Q: The target is signal peptidase I from Paenibacillus cremeus, with this sequence: MQINPIALKRLLSDRGYIHVPSHGISMAPLIRSGDICRFVPIEKLSDLRVGDIILFISNSGDLVGHRYIGTTTREGNVLYVCKGDFNRDSDPPIQADQIIGRMISIRGSKIEIHMSSFWMKIWGSMIVNIPVLSILIQYSIRVKRKLRAMMIHDNEISQ

The starting minibinder is: MKKLTKEEVKELAKAIGALYREARRDGSIDEDDLLEAARDLAPANDEEFNREVYEIIKKEYLED

Predicted complex (target, then binder):
């Protein structure tokens, strides 16, 4: 299902905020599948700060919420670079008109955690400034999956 | 004037419902979350339309 970016931007501007569920693992470990994320409009793109999580429509038309890590310039145009916390590599750069909003909070089990909090700022800074951290996270999660698969197999054998 | 038609809102509701379906990995999504999503799309002053939007979201959410 493709989302109409113009309609979504209009909704967000009119409503002032929207809630979008997280899916997949690209923002693990901070944001887990099923967490509800609150997004607000971005009044000026110059207000974005490195480490903010932004909502955008990817070049393939998917709705994505990834961490903003900076800009690049191609042929005189400013492009925006984002990265999933779990991902090793950054996303393909996006244009300004692909950006929908900025995340202000995460809600898991009815407890809301704001992006302005001290720990969320520290985590964002670590992801942006320590690229190897994402590799270590990937390794840790792959090991955990492997161990879980081994435990399920052993349980089936032992009944 | 930035106005969404009811048909545009219904299309967004289908897409939002599909996002919730993808996110329901362990059952952490509940009915209050879907009601909240419906309020995002169709605030309370048109209760019949809000209910219609909620049903669209729920239908997509429950598929599969």
């Amino acid at each position: 299902m493709q989302i109409n970016p113009i309609a979504l931007k209009r909704l967000l501007s009119d409503r002032g905020y929207i809630h979008v569920p997280s899916h997949g693992i690209s923002m693990a470990p901070l944001i887990r599948s099923g967490d509800i994320c609150r997004f607000v409009p971005i009044e000026k793109l110059s207000d974005l700060r490195v480490g903010d999580i932004i909502l955008f429509i990817s070049n393939s038309g998917d709705l994505v919420g990834h961490r903003y890590i900076g800009t690049t310039t191609r042929e005189g145009n400013v492009l925006y670079v984002c990265k999933g916390d779990f991902n090793r590599d950054s996303d393909p750069p996006i244009q300004a008109d692909q950006i929908i909003g900025r995340m202000i909070s995460i809600r898991g089990s009815k407890i809301e955690i704001h992006m302005s909090s001290f720990w969320m700022k520290i985590w964002g800074s670590m992801i942006v400034n320590i690229p190897v951290l994402s590799i270590l996270i990937q390794y840790s999660i792959r090991v955990k999956r492997k161990l879980r698969a081994m435990m399920i197999h052993d349980n089936e054998i032992s009944q | 004037m930035k106005k969404l038609t009811k048909e545009e809102v219904k299309e967004l509701a289908k897409a939002i419902g599909a996002l919730y379906r993808e996110a329901r990995r362990d059952g952490s999504i509940d009915e209050d979350d879907l009601l909240e999503a419906a309020r995002d799309l169709a605030p309370a002053n048109d209760e019949e339309f809000n209910r219609e939007v909620y049903e669209i979201i729920k239908k997509e959410y429950l598929e599969d």

A: Every structure and binding outcome discussed here is a computational prediction, not a measurement.

Q: What does Y20I/D40L do, with one substitution in each of the binder's first two helices?

A: It is predicted to weaken binding greatly. In the parent, Y20 lies against the target's P21 and I36, while D40 touches target I18 and hydrogen-bonds to target H19, including its backbone. The new design has no reliable pose. Isoleucine is smaller than tyrosine and leucine's side chain cannot hydrogen-bond, so either substitution could be responsible.

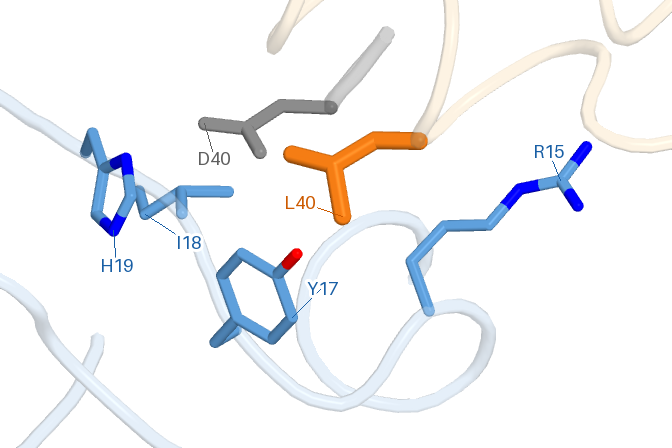
D40L beside target R15, Y17, I18 and H19, with the old side chain gray, the new one orange and target residues blue. Dashes in these pictures mark polar contacts in a single prediction; the text goes by what most predictions agree on, which may be fewer bonds.

Q: What about L4F/E22L, in the binder's opening loop and first helix?

A: Predicted binding weakens. F4 meets the same target residues as leucine, A7, R10 and L11, and L22 still touches target H23. Elsewhere, binder A18 reaches target M1 and binder D40 makes a backbone hydrogen bond with target R15, but binder L12 loses target L8. The bulkier ring may disturb the fit along the target's helix, though the substitutions cannot be separated.

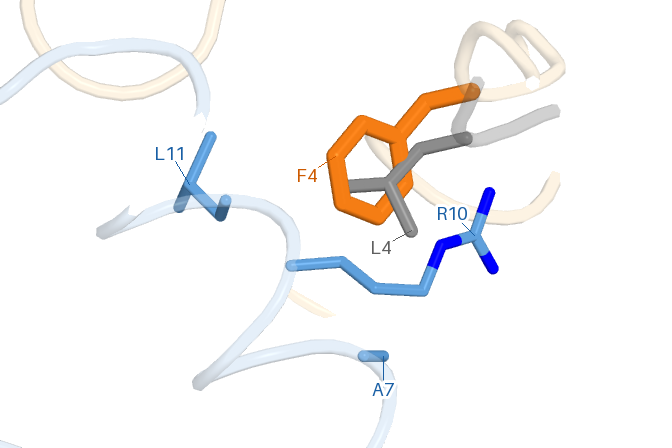
L4F with target A7, R10 and L11.

Q: And A23T/D40L?

A: The pair is predicted to weaken binding sharply. In the first helix, T23 trades alanine's contact with target P21 for H23 and G34, and binder Y20 loses target I36. L40 sits against target Y17 and I18 and gains a backbone hydrogen bond with R15, but the bonds to H19 are gone. Losing that polar anchor is a plausible cause, although threonine, a poor helix former, may contribute.

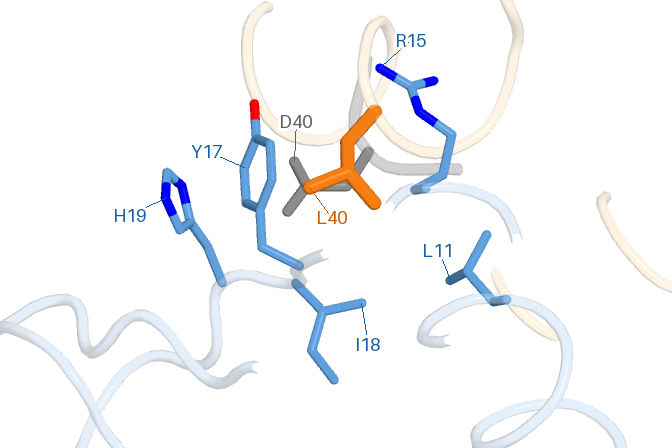
D40L among target L11, R15, Y17, I18 and H19.

Q: How does P43H fare, in the loop after the second helix?

A: It is expected to weaken binding. Proline has no consistent target contact, whereas histidine reaches target R15, with which binder D40 and L41 also gain backbone hydrogen bonds. However, binder D33 loses target I36, E36 loses its hydrogen bond to target H19, and D40 loses target I18. The second helix seems to shift toward R15 at the expense of its hold on the target's strands.

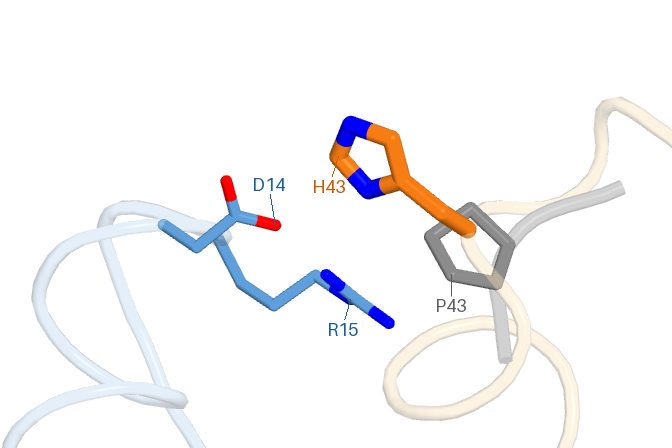
P43H near target D14 and R15.

Q: What happens with L19E/D26S, both in the first helix?

A: This design is predicted to strengthen binding, and it becomes the parent. E19 keeps leucine's contact with target P21, adds L63 and hydrogen-bonds to target H23. Glutamate suits such a mixed surface, with a short hydrocarbon stretch and a polar tip. S26 hydrogen-bonds to target S33, where aspartate has no lasting contact, and binder A23 adds a backbone hydrogen bond with S33. Either substitution, or both, could supply the gain.

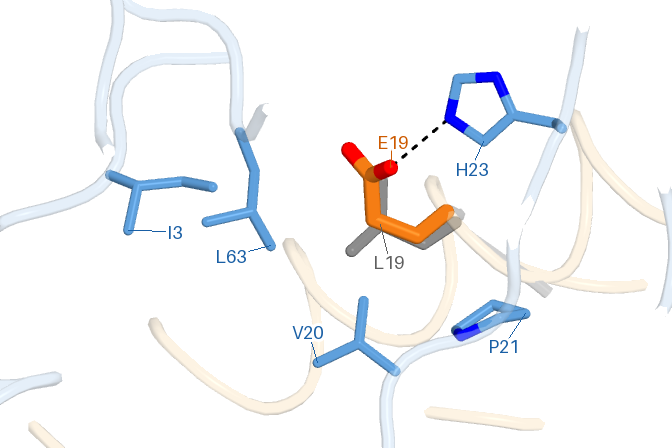
L19E with target I3, V20, P21, H23 and L63.

Q: What does G27R/E36N do, in the loop between the helices and in the second helix?

A: A large loss of binding is predicted. Glycine only grazes target S33 and G34, while R27 hydrogen-bonds to the backbone of target G34 and G108 but brings positive charge close to target R107. The shorter, neutral N36 gives up glutamate's salt bridge to R107 and hydrogen bond to target H19. Both substitutions look electrostatically unfavorable, and the loop may also need glycine's flexibility.

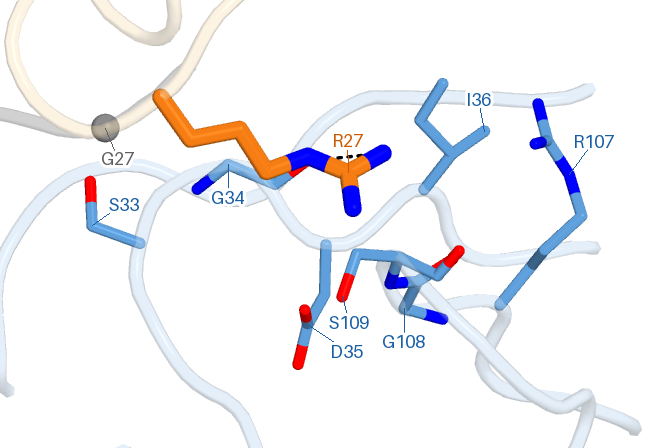
G27R beside target S33, G34, D35, I36, R107, G108 and S109.

Q: And A23G/D40A?

A: It is predicted to weaken binding severely, and no dependable pose emerges. Glycine removes the methyl group that meets target P21 and may loosen the helix, while alanine lacks the carboxylate that engages target H19. Each design replacing D40 fares very poorly in the predictions, which suggests it matters, but each also carries another substitution.

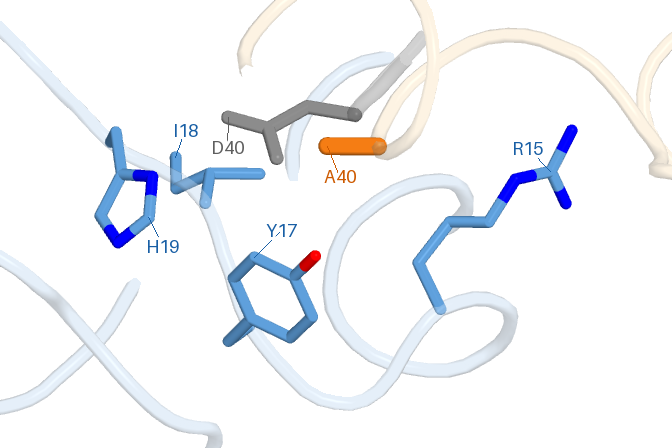
D40A with target R15, Y17, I18 and H19.

Q: What is the effect of L12T, in the first helix?

A: The prediction is weaker binding. Leucine nestles against A7, L8 and L11 on the target's helix, and threonine retains only L11. A short, partly polar side chain probably covers this hydrophobic patch too poorly.

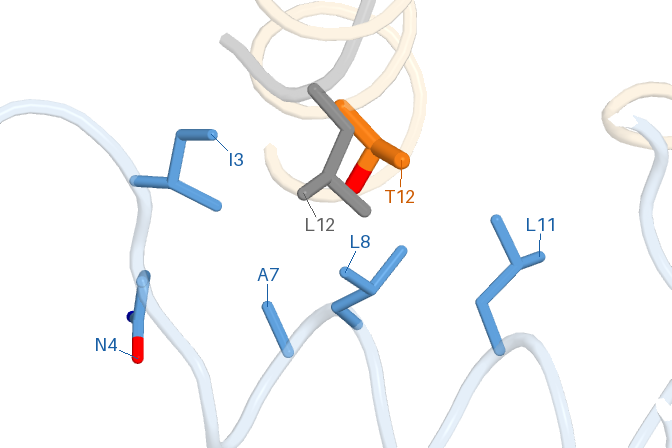
L12T facing target I3, N4, A7, L8 and L11.

Q: What about L41G, in the second helix?

A: Modelled binding weakens greatly. Leucine rests against target L11, whereas glycine merely brushes target R15 and Y17. Binder A23 also loses its backbone hydrogen bond with target S33. Removing the side chain likely leaves a hydrophobic gap and may destabilize the helix.

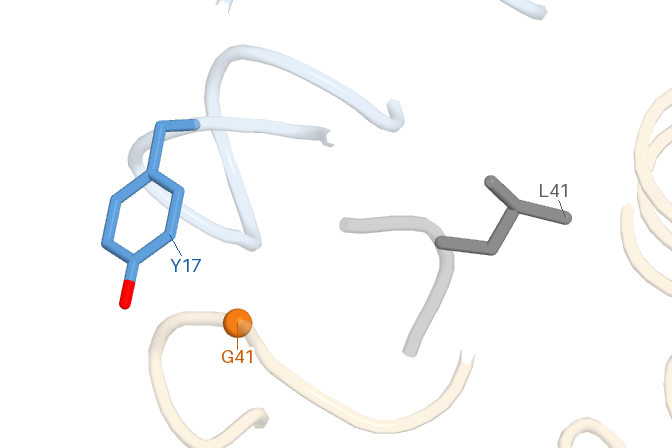
L41G near target Y17, with the old binder superimposed on the new pose.

Q: And L41Q at the same position?

A: This too is predicted to weaken binding greatly. Glutamine still reaches target L11, although the bond between binder A23 and target S33 is again absent. Taken with glycine, this suggests that filling the space is not enough, and that a polar amide is a poor partner for the target's leucine.

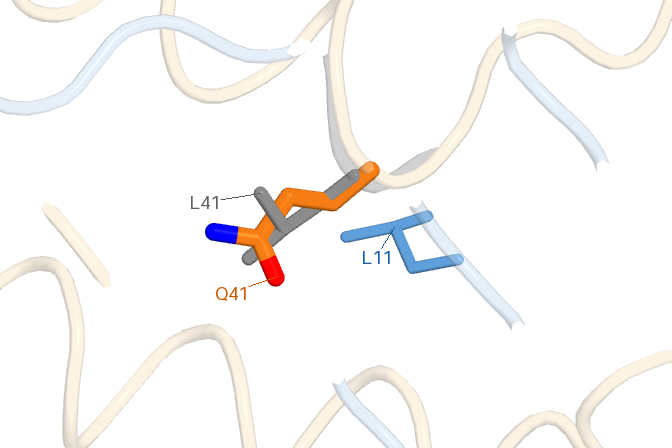
L41Q against target L11.

Q: How does S26R do, at the end of the first helix?

A: It is predicted to weaken binding. Arginine touches target S33 but lacks serine's hydrogen bond to it. A small side chain may fit here more easily than a long, charged one, though the contacts do not settle the cause.

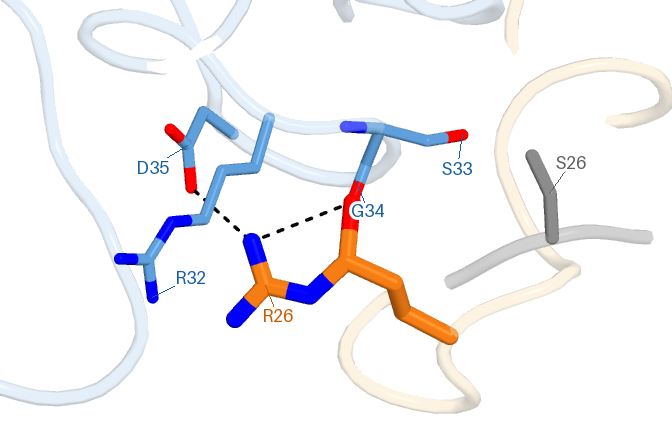
S26R near target R32, S33, G34 and D35, with the old binder overlaid on the new pose.

Q: What comes of E19V/L41I?

A: Binding is expected to weaken. V19 keeps target P21 but loses L63 and the hydrogen bond to H23, while I41 still touches target L11. Binder Y20 also loses target I36, and the hydrogen bonds to target S33 disappear. Glutamate's lost reach and polar tip offer an explanation, but isoleucine's different shape could also play a part.

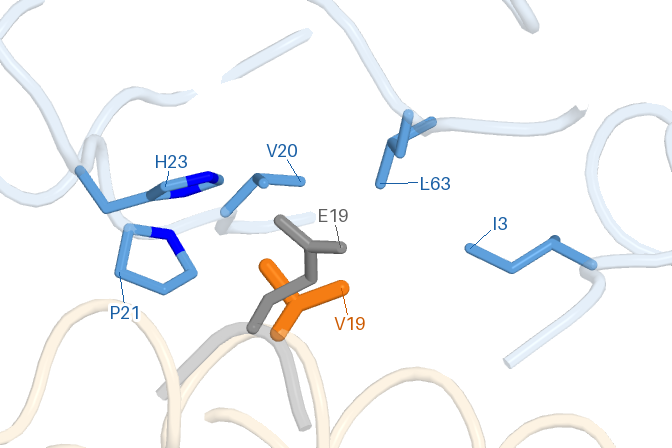
E19V with target I3, V20, P21, H23 and L63.

Q: What does K14F do, in the first helix?

A: Predicted binding is essentially unchanged, so the parent stays. Lysine touches target M1, while phenylalanine finds no steady partner. Binder D40 gains a salt bridge to target R15, and binder S28 hydrogen-bonds to the backbone of target G34 as the bonds to S33 lapse. These shifts may offset one another, or simply matter little.

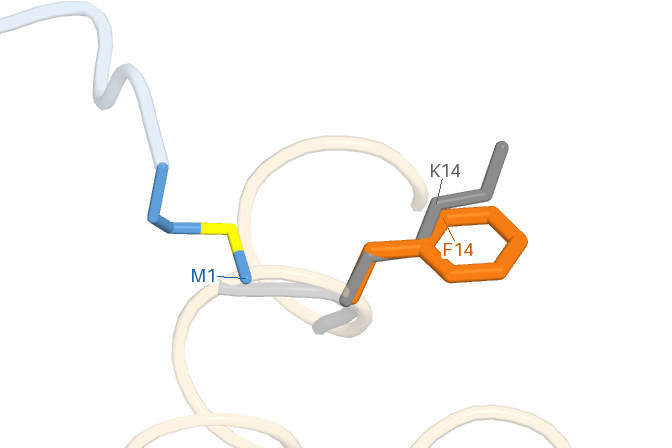
K14F near target M1.

Q: And K14L?

A: It is predicted to leave binding about the same, and is not carried forward. Leucine preserves the contact with target M1, and binder E8 gains a salt bridge to target R10. Since keeping or losing M1 gives a similar result, position 14 appears peripheral.

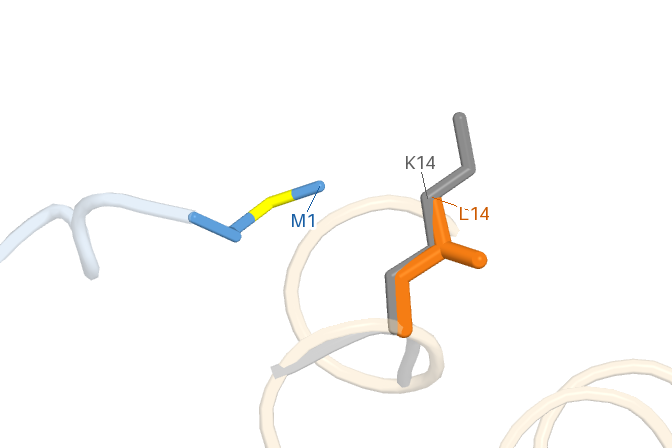
K14L beside target M1.

Q: What about L4R/D33P, in the opening loop and the second helix?

A: The predictions show much weaker binding, with no trustworthy pose. In the parent, L4 lies against target A7, R10 and L11, where arginine would bring like charge toward R10. D33 touches target I36 and forms a salt bridge with R107; proline removes that charge and can distort a helix. Either could account for the loss.

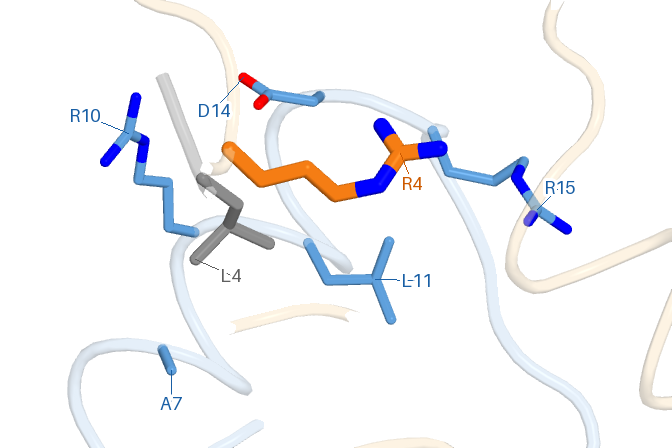
L4R with target A7, R10, L11, D14 and R15.

Q: How does E22K fare, in the first helix?

A: It is predicted to strengthen binding and becomes the new parent. Lysine touches target H23, just as glutamate does. Binder E8 gains a salt bridge to target R10, and binder S28 a hydrogen bond to the backbone of target G34. Meanwhile, binder A23 loses target P21, and both A23 and S26 lose their hydrogen bonds with target S33, though S26 still touches it. Similar shifts accompany the neutral substitutions at position 14, so the contacts do not explain the gain. Lysine might relieve repulsion with the binder's own E19, a helical turn away.

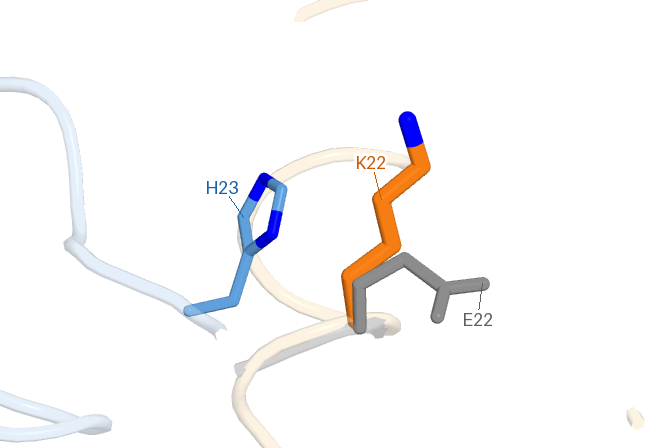
E22K next to target H23.

Q: What happens with K10R, also in the first helix?

A: No appreciable change in binding is predicted, and the parent is retained. Neither side chain makes sustained contact with the target, and both are positive. Binder R39 gains a backbone hydrogen bond with target R15, without evident benefit.

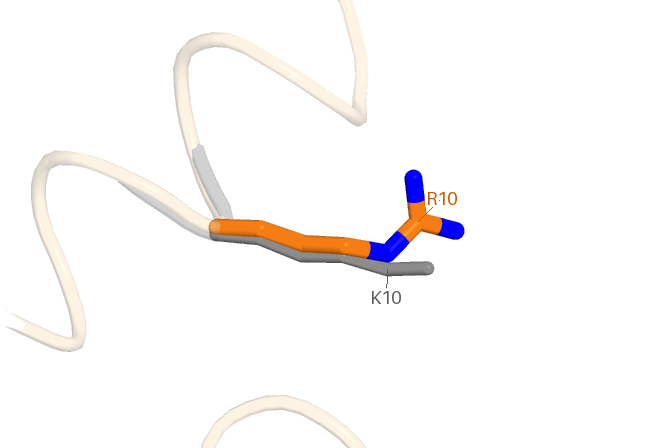
K10R, with no target residue close enough to be drawn.

Q: Which design is best overall?

A: The one carrying L19E/E22K/D26S, which has a confidently modelled interface and is predicted to bind more strongly than the start. Its sequence is: MKKLTKEEVKELAKAIGAEYRKARRSGSIDEDDLLEAARDLAPANDEEFNREVYEIIKKEYLED

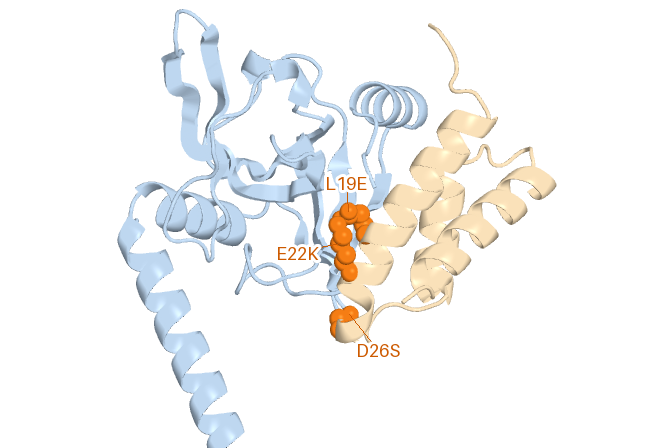
The final complex, with the target pale blue, the binder pale orange and side chains that differ from the start as orange spheres.

Q: What does this target want from a binder?

A: The predictions favor hydrophobic side chains against the target's helix around A7, L8 and L11, supplied by binder L4, L12 and L41. The evidence is most direct at positions 12 and 41. Binder Y20 covers target P21 and I36.

Along the target's strands, they favor acidic groups: binder D33 and E36 toward target R107, and E36 and D40 toward target H19. Support for these, as for L4 and Y20, comes from paired substitutions. Near target H23, the preferred residues are glutamate at 19 and lysine at 22, with a small serine at 26 facing target S33. Positions 10 and 14 tolerate the replacements tried.

The predictions argue against shrinking the leucines or making them polar, removing the acids, putting positive charge near target R107, and placing arginine at 26 or histidine at 43. Extra contacts alone are no guide, since several designs gain some and are still predicted to bind more weakly.